Client: Which surface of the target, TonB from Enterobacterales, does this nanobody cover?

Target: MKIPLLLIASLLLSACASSPPDAANIPKQIKRVRPSYPYYALSHHIEGYVRFAFDVDAEGKVSEMRILQSEPRGLFEPYVIAAVSQWRYEKHKPVKDLQMTIRFRLQQDADPAKSTMIF

Starting nanobody: QVQLVESGGGLVQAGGSLRLACIASGRTSSISTMAWFRQAPGKEREFVAAINVIGGITYYGESVKGRFTISRDNAKNTVYLQMNRLKPEDTAVYFCAATNRIPLNRDWEKRMKFWGQGTQVTVSS

Predicted complex (target, then binder):
Amino acid sequence: MKIPLLLIASLLLSACASSPPDAANIPKQIKRVRPSYPYYALSHHIEGYVRFAFDVDAEGKVSEMRILQSEPRGLFEPYVIAAVSQWRYEKHKPVKDLQMTIRFRLQQDADPAKSTMIF
Amino acid sequence: QVQLVESGGGLVQAGGSLRLACIASGRTSSISTMAWFRQAPGKEREFVAAINVIGGITYYGESVKGRFTISRDNAKNTVYLQMNRLKPEDTAVYFCAATNRIPLNRDWEKRMKFWGQGTQVTVSS
């Protein structure tokens, strides 16, 4: 599982078991729902991203999100919010300010007749 | 830096309907969630409904689910609460609130940053 913490997670990867915060306190993701690609964006070949922070409570649920940046603004956020609201994490490891960027890409590298989403 | 002004309260007979409006002004681009709360005399303030103004995802308190509808008009920075099949127990001061967060659980009140003055709704039997 990737957890896009600010610089904290990357710094802590080198710290081993040192306190704090360390990677051992980051909950594992148990359930991940991918955002749907908005039909309007697919039909108009619009790509983009949403960067956000979120908190995980002691019950392993996402308790709060904060949109940090998005492009285009207003298009992808509803789909990201809908997906993230269904995510589940390991219980009893509450954490605040995890960060993640979800990218919406129409991949055409190997087969230009296909479009795919990349997370 | 955000002001919230409620309107639409009043007196209505049981079974009737009212529509409340909350107009946000000031630095509204930072608002991600708007919500309605209510407080009856002698009771604690209660969550009624919330809407994520970015995605339009809505949430309702159990006592109003199926009777109340929250909606938004982003062009006017306005959130509405359509209240149908009103009961005397819906009598309360209704408050609009807003935050720059996107809460996904039941701790709504603690996450609100801006509050309106409230509008009275009275439902007579």
């Amino acid at each position: 599982m990737k957890i896009p913490l600010l610089l904290i997670a990357s710094l802590l990867l080198s710290a081993c078991a040192s306190s704090p915060p360390d990677a051992a306190n980051i909950p594992k993701q148990i359930k991940r729902v991918r955002p749907s690609y908005p039909y309007y964006a697919l039909s108009h070949h619009i790509e983009g991203y949403v960067r956000f922070a979120f908190d995980v409570d002691a019950e392993g649920k996402v308790s709060e999100m904060r949109i940090l940046q998005s492009e285009p603004r207003g298009l992808f956020e509803p789909y990201v919010i809908a997906a993230v609201s269904q995510w589940r994490y390991e219980k009893h490891k509450p954490v605040k300010d995890l960060q993640m960027t979800i990218r919406f890409r129409l991949q055409q590298d190997a087969d230009p007749a296909k479009s795919t989403m990349i997370f | 830096q955000v002001q919230l002004v409620e309107s639409g309260g009043g007196l209505v007979q049981a079974g009737g309907s009212l529509r409340l409006a909350c107009i946000a002004s000031g630095r509204t681009s930072s608002i991600s969630t708007m919500a309605w709360f209510r407080q009856a005399p002698g009771k604690e303030r209660e969550f009624v409904a919330a809407i994520n103004v970015i995605g339009g995802i809505t949430y309702y308190g159990e006592s109003v689910k199926g009777r109340f509808t929250i909606s938004r008009d982003n062009a006017k920075n306005t959130v509405y609460l359509q209240m149908n099949r009103l009961k005397p127990e819906d009598t309360a001061v209704y408050f609009c609130a807003a935050t720059n967060r996107i809460p996904l659980n039941r701790d709504w009140e603690k996450r609100m940053k801006f509050w309106g003055q409230g509008t009275q709704v009275t439902v007579s039997s």

Consultant: Its CDR2 and CDR3 loops cover a strand, target S63 to I67, and a helical face around target I81 and S85. Numbering is sequential along each chain, not an antibody scheme. All structures and binding effects here come from computation, not measurement.

Client: Binder R106, in CDR3, has no steady target contact. Is R106G a keep, a cut or indifferent?

Consultant: Keep; predicted binding improves, making this the current lead. Glycine makes no steady contact either, but binder L104 now rests against target S63. Perhaps the loop settles more easily.

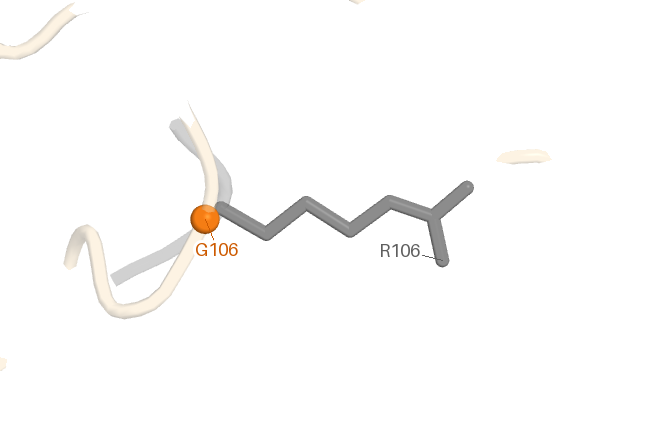
R106G, with no target residue near enough to draw; close-ups show old side chains gray, new ones orange and target residues blue. Each close-up shows one of several predicted models, with close polar atoms joined by dashes; the text counts only contacts that most of the models share.

Client: Binder I102, in CDR3, touches target M65, I67 and I81 and hydrogen-bonds to M65, backbone to backbone. What impact does I102P have?

Consultant: Strongly negative, most likely, with no reliable pose predicted. Proline lacks an amide hydrogen and restricts the backbone, which probably disrupts pairing with the strand.

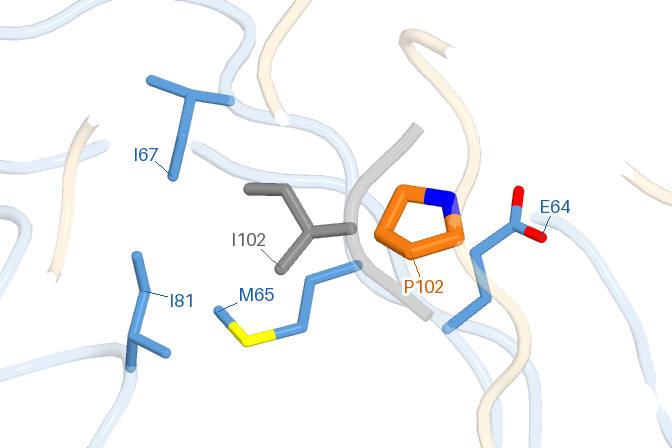
I102P laid onto the earlier pose, beside target E64, M65, I67 and I81.

Client: In CDR3, binder R101 forms a salt bridge with target E64, while L104 touches target V62, S63, M65 and S85 and bonds to S63's backbone. Is R101I with L104N a better binder than the current lead?

Consultant: No, it's predicted to be far poorer, with no dependable placement. Losing the charge or putting a polar group in a greasy site could each explain that.

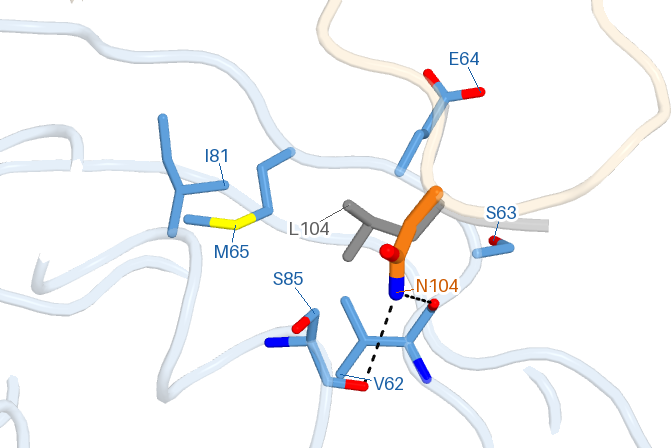
L104N beside target V62, S63, M65 and S85.

Client: Binder N52, in CDR2, grazes target I81. Does N52L hurt when paired with R101Q, at the arginine bridging to target E64?

Consultant: Yes, predicted binding suffers badly. Leucine meets I81 and glutamine still touches E64, but the salt bridge disappears, and binder I54 shifts from target P78 and I81 to E77. Either mutation could be responsible.

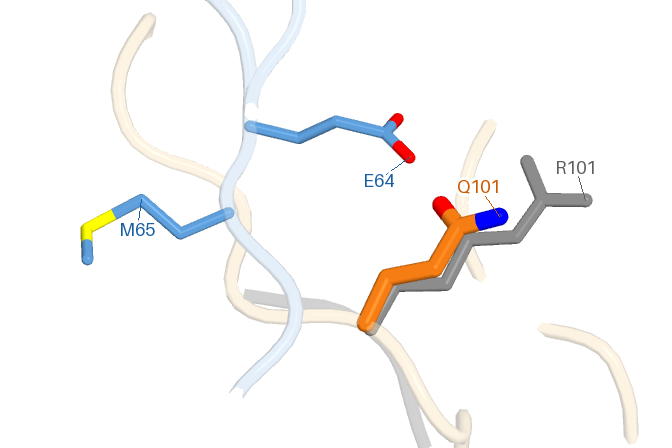
R101Q beside target E64 and M65.

Client: Binder I54, in CDR2, lies against target P78 and I81. With I54E, is binding stronger or weaker?

Consultant: Neither; about equal in the prediction. Glutamate gives up those contacts and sits near the like charge of target E77, so this position seems forgiving.

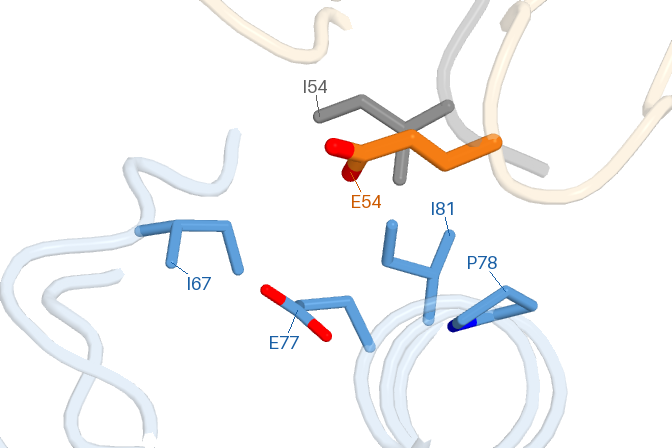
I54E beside target E77, P78 and I81.

Client: Binder L104 sits against target V62, S63, M65 and S85; R111, in CDR3, bonds to target S63's backbone and bridges to E64. Your call on L104F with R111I?

Consultant: Indifferent; predicted binding is flat. Phenylalanine keeps the backbone bond and also reaches target E64, I81 and V84, while isoleucine loses steady contact. A gain may be offsetting a loss.

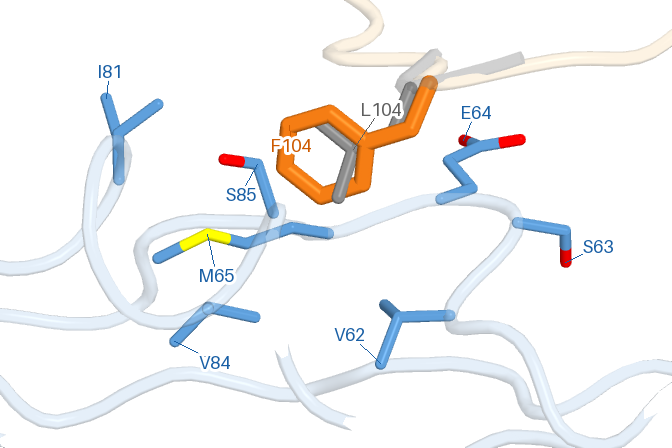
L104F beside target V62, M65, I81, V84 and S85.

Client: Binder G55, in CDR2, only brushes target P78. How would you describe the impact of G55Y?

Consultant: Very negative, the prediction suggests. Tyrosine contacts target P78 and I81, but binder I54 loses I81, and binder R101 ends up near the positive target R66. The bulky ring probably displaces the binder.

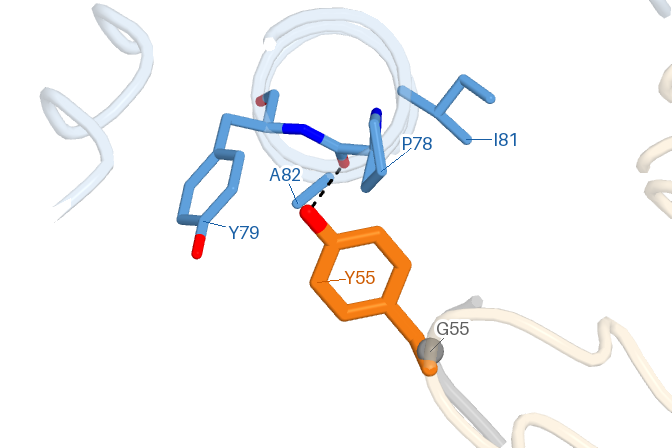
G55Y, with the old binder laid onto the new pose, beside target P78, Y79, I81 and A82.

Client: At that same glycine by target P78, does G55A make a better binder?

Consultant: Yes, far better as modelled, and it becomes the current lead. Alanine nestles against target P78 and I81. Binder L104 gains target V84 and loses side contact with S63, while binder N105 trades its S63 contact for a backbone hydrogen bond there. A methyl group seems to fill the gap without crowding.

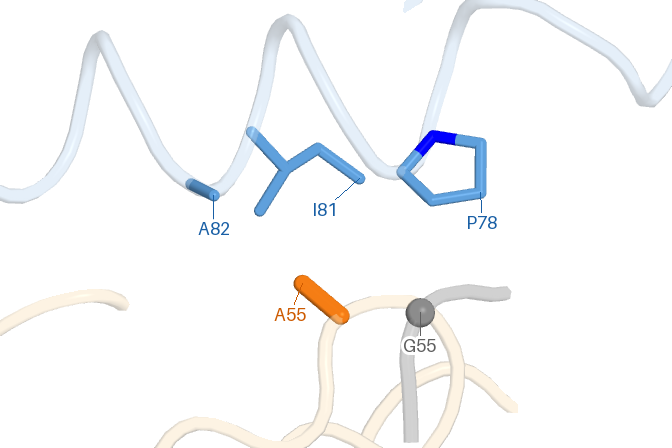
G55A beside target P78, I81 and A82.

Client: In CDR2, binder N52 skims target I81 and binder I57 rests on it. Does N52W with I57V hurt?

Consultant: Yes, expected binding drops sharply. Tryptophan reaches I81, but valine loses steady contact, and binder I54 and A55 both leave I81. Despite new contacts with target R66 and R73, the fit on the helix seems spoiled, by either mutation or both.

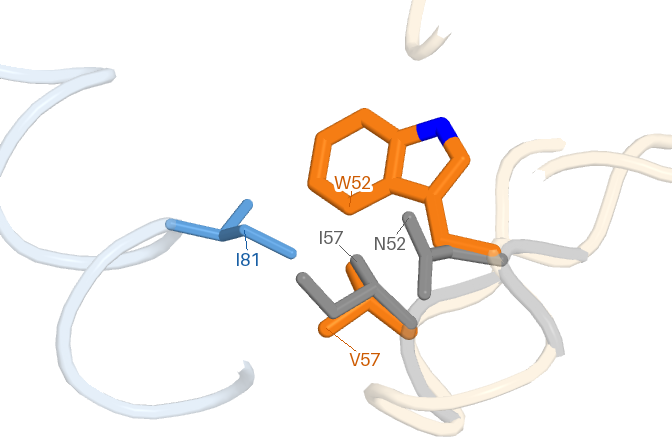
N52W and I57V, with the old binder laid onto the new pose, beside target I81.

Client: And N52D alone, at that light touch on target I81: stronger or weaker?

Consultant: Weaker, by prediction. Aspartate still only grazes I81, but binder L104 loses target V84, and binder N105 loses its backbone bond to target S63. A charge may be unwelcome beside this hydrophobic patch.

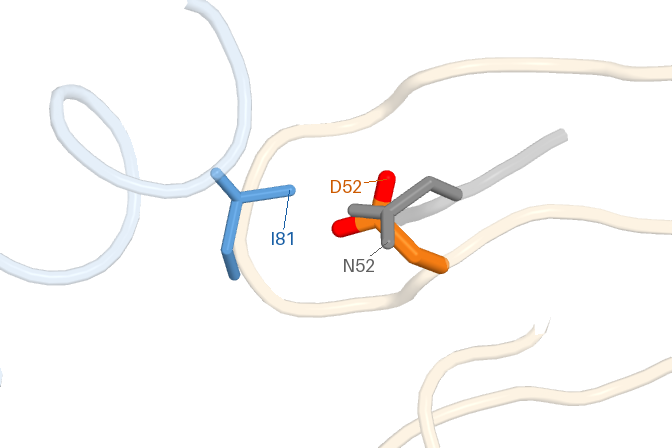
N52D beside target I81.

Client: Binder A55 touches target P78 and I81; binder I102 holds target M65, I67 and I81. Keep or cut A55G with I102E?

Consultant: Cut; predicted binding worsens greatly, and no trustworthy pose emerges. The candidate undoes the helpful alanine and puts a charge among hydrophobic residues. Earlier designs dock with G55, which casts suspicion on the glutamate.

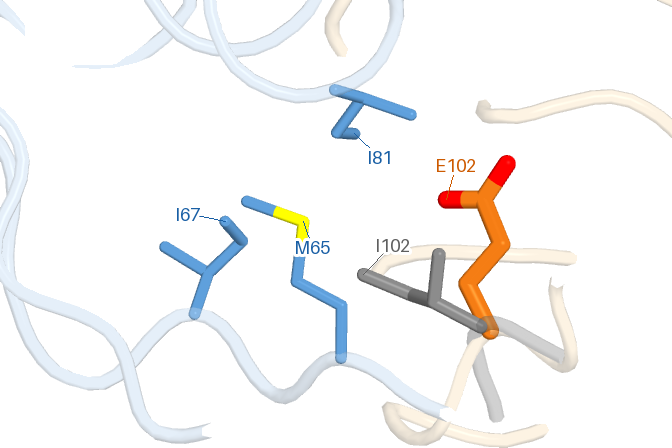
I102E beside target M65, I67 and I81.

Client: Binder R111 bridges to target E64. What impact does R111K have?

Consultant: Negligible, most likely, so the current lead stands. Lysine keeps the modelled salt bridge and adds a hydrogen bond to target S63's backbone. Either positive side chain seems to serve.

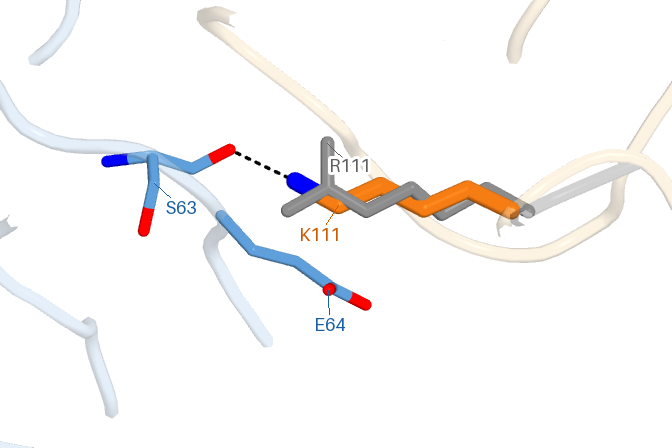
R111K beside target S63 and E64.

Client: Binder P103, in CDR3, brushes target S63 and E64. Is P103I, combined with R111K at the E64 bridge, better than the current lead?

Consultant: Yes, it's predicted to bind better, and both mutations carry forward. Lysine keeps the bridge, and isoleucine merely grazes S63. Since R111K alone is neutral, P103I probably supplies the gain, though the contacts don't explain it.

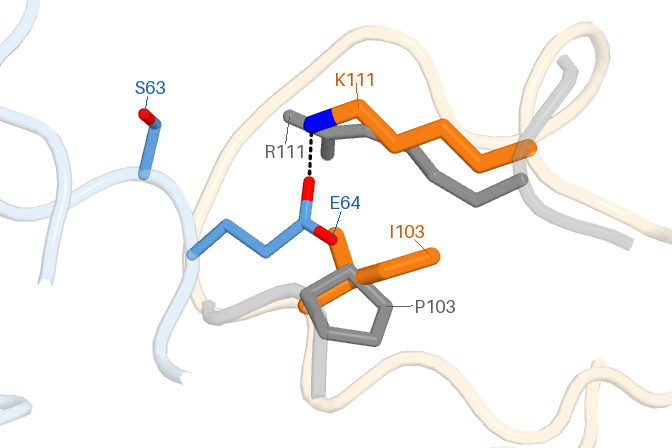
P103I and R111K beside target S63 and E64.

Client: Binder I54 touches target P78 and I81, and binder I103 skims target S63. Does I54V with I103V hurt?

Consultant: No, predicted binding is essentially unchanged. Both valines keep those contacts, although binder L104 loses target V84. Slightly smaller branched side chains apparently suffice.

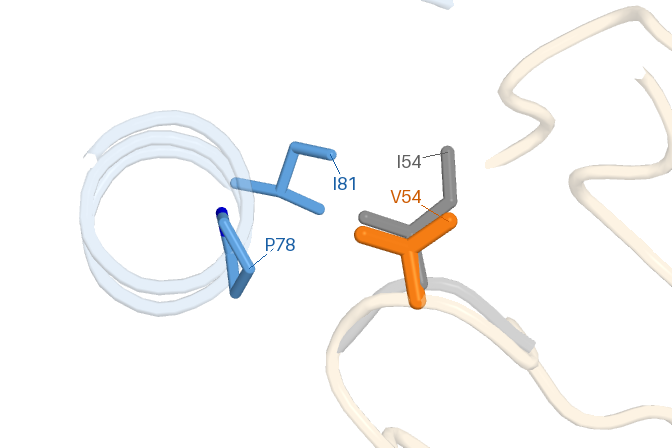
I54V beside target P78 and I81.

Client: Binder N105, in CDR3, hydrogen-bonds to target D57 and to target S63's backbone. Stronger or weaker with N105D?

Consultant: Neither; they're modelled as about equal. Aspartate replaces the D57 bond with a nearby like charge, but the backbone bond survives and may matter more.

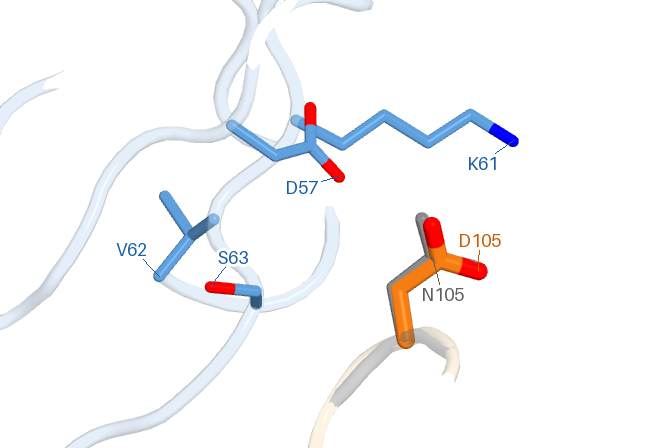
N105D beside target D57, K61, V62 and S63.

Client: Binder A55 sits against target P78 and I81. What's your call on A55I?

Consultant: Cut; predicted binding worsens. Isoleucine also reaches target A82, but binder I57 loses target I81. As with tyrosine, extra bulk seems to cost a neighbor its contact.

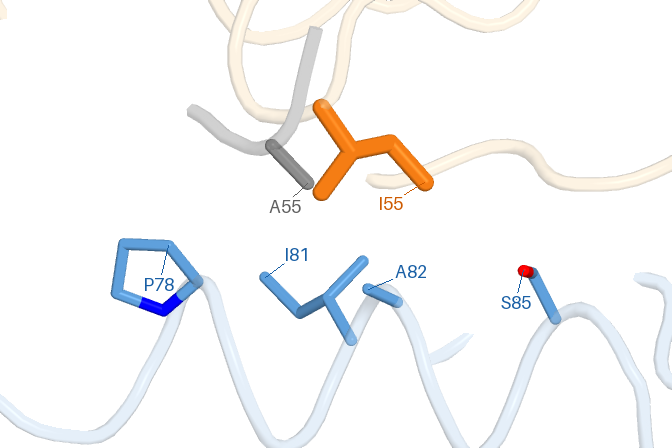
A55I beside target P78, I81, A82 and S85.

Client: Which design comes out best overall?

Consultant: The one carrying G55A, P103I, R106G and R111K. It is predicted to bind far better than the start, with a confidently modelled interface.

Final nanobody: QVQLVESGGGLVQAGGSLRLACIASGRTSSISTMAWFRQAPGKEREFVAAINVIAGITYYGESVKGRFTISRDNAKNTVYLQMNRLKPEDTAVYFCAATNRIILNGDWEKKMKFWGQGTQVTVSS

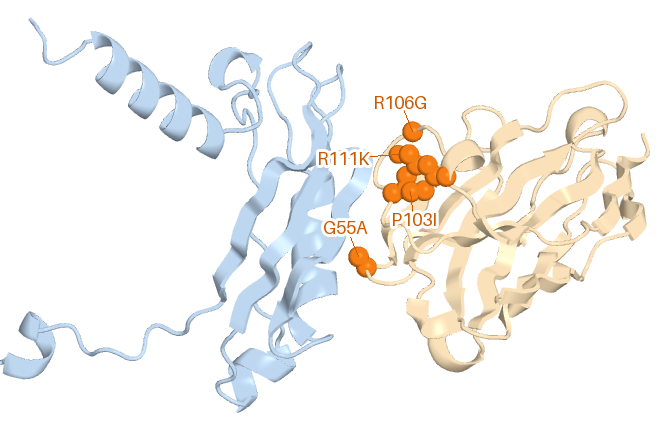
The final complex, target pale blue and binder pale orange, with side chains that differ from the start as orange spheres.

Client: So what does this target want from a binder?

Consultant: The predictions favor a CDR3 whose backbone pairs with target S63 and M65 through binder positions 102, 104 and 105. They favor hydrophobic side chains at 102 and 104, covering target V62, M65, I67, I81 and V84, and positive charge facing target E64. Arginine is the safe choice at binder 101, though it is never changed alone; lysine or arginine serves at 111. Glycine suits 106, and isoleucine or valine suits 103.

Against the helix at target P78 and I81, they favor alanine at binder 55, with N52 and I57 retained, while 54 is tolerant. They disfavor bulk at 55, aspartate at 52 and proline at 102. On the weaker evidence of paired mutations, they also argue against large residues at 52, a charge at 102 and a polar side chain at 104.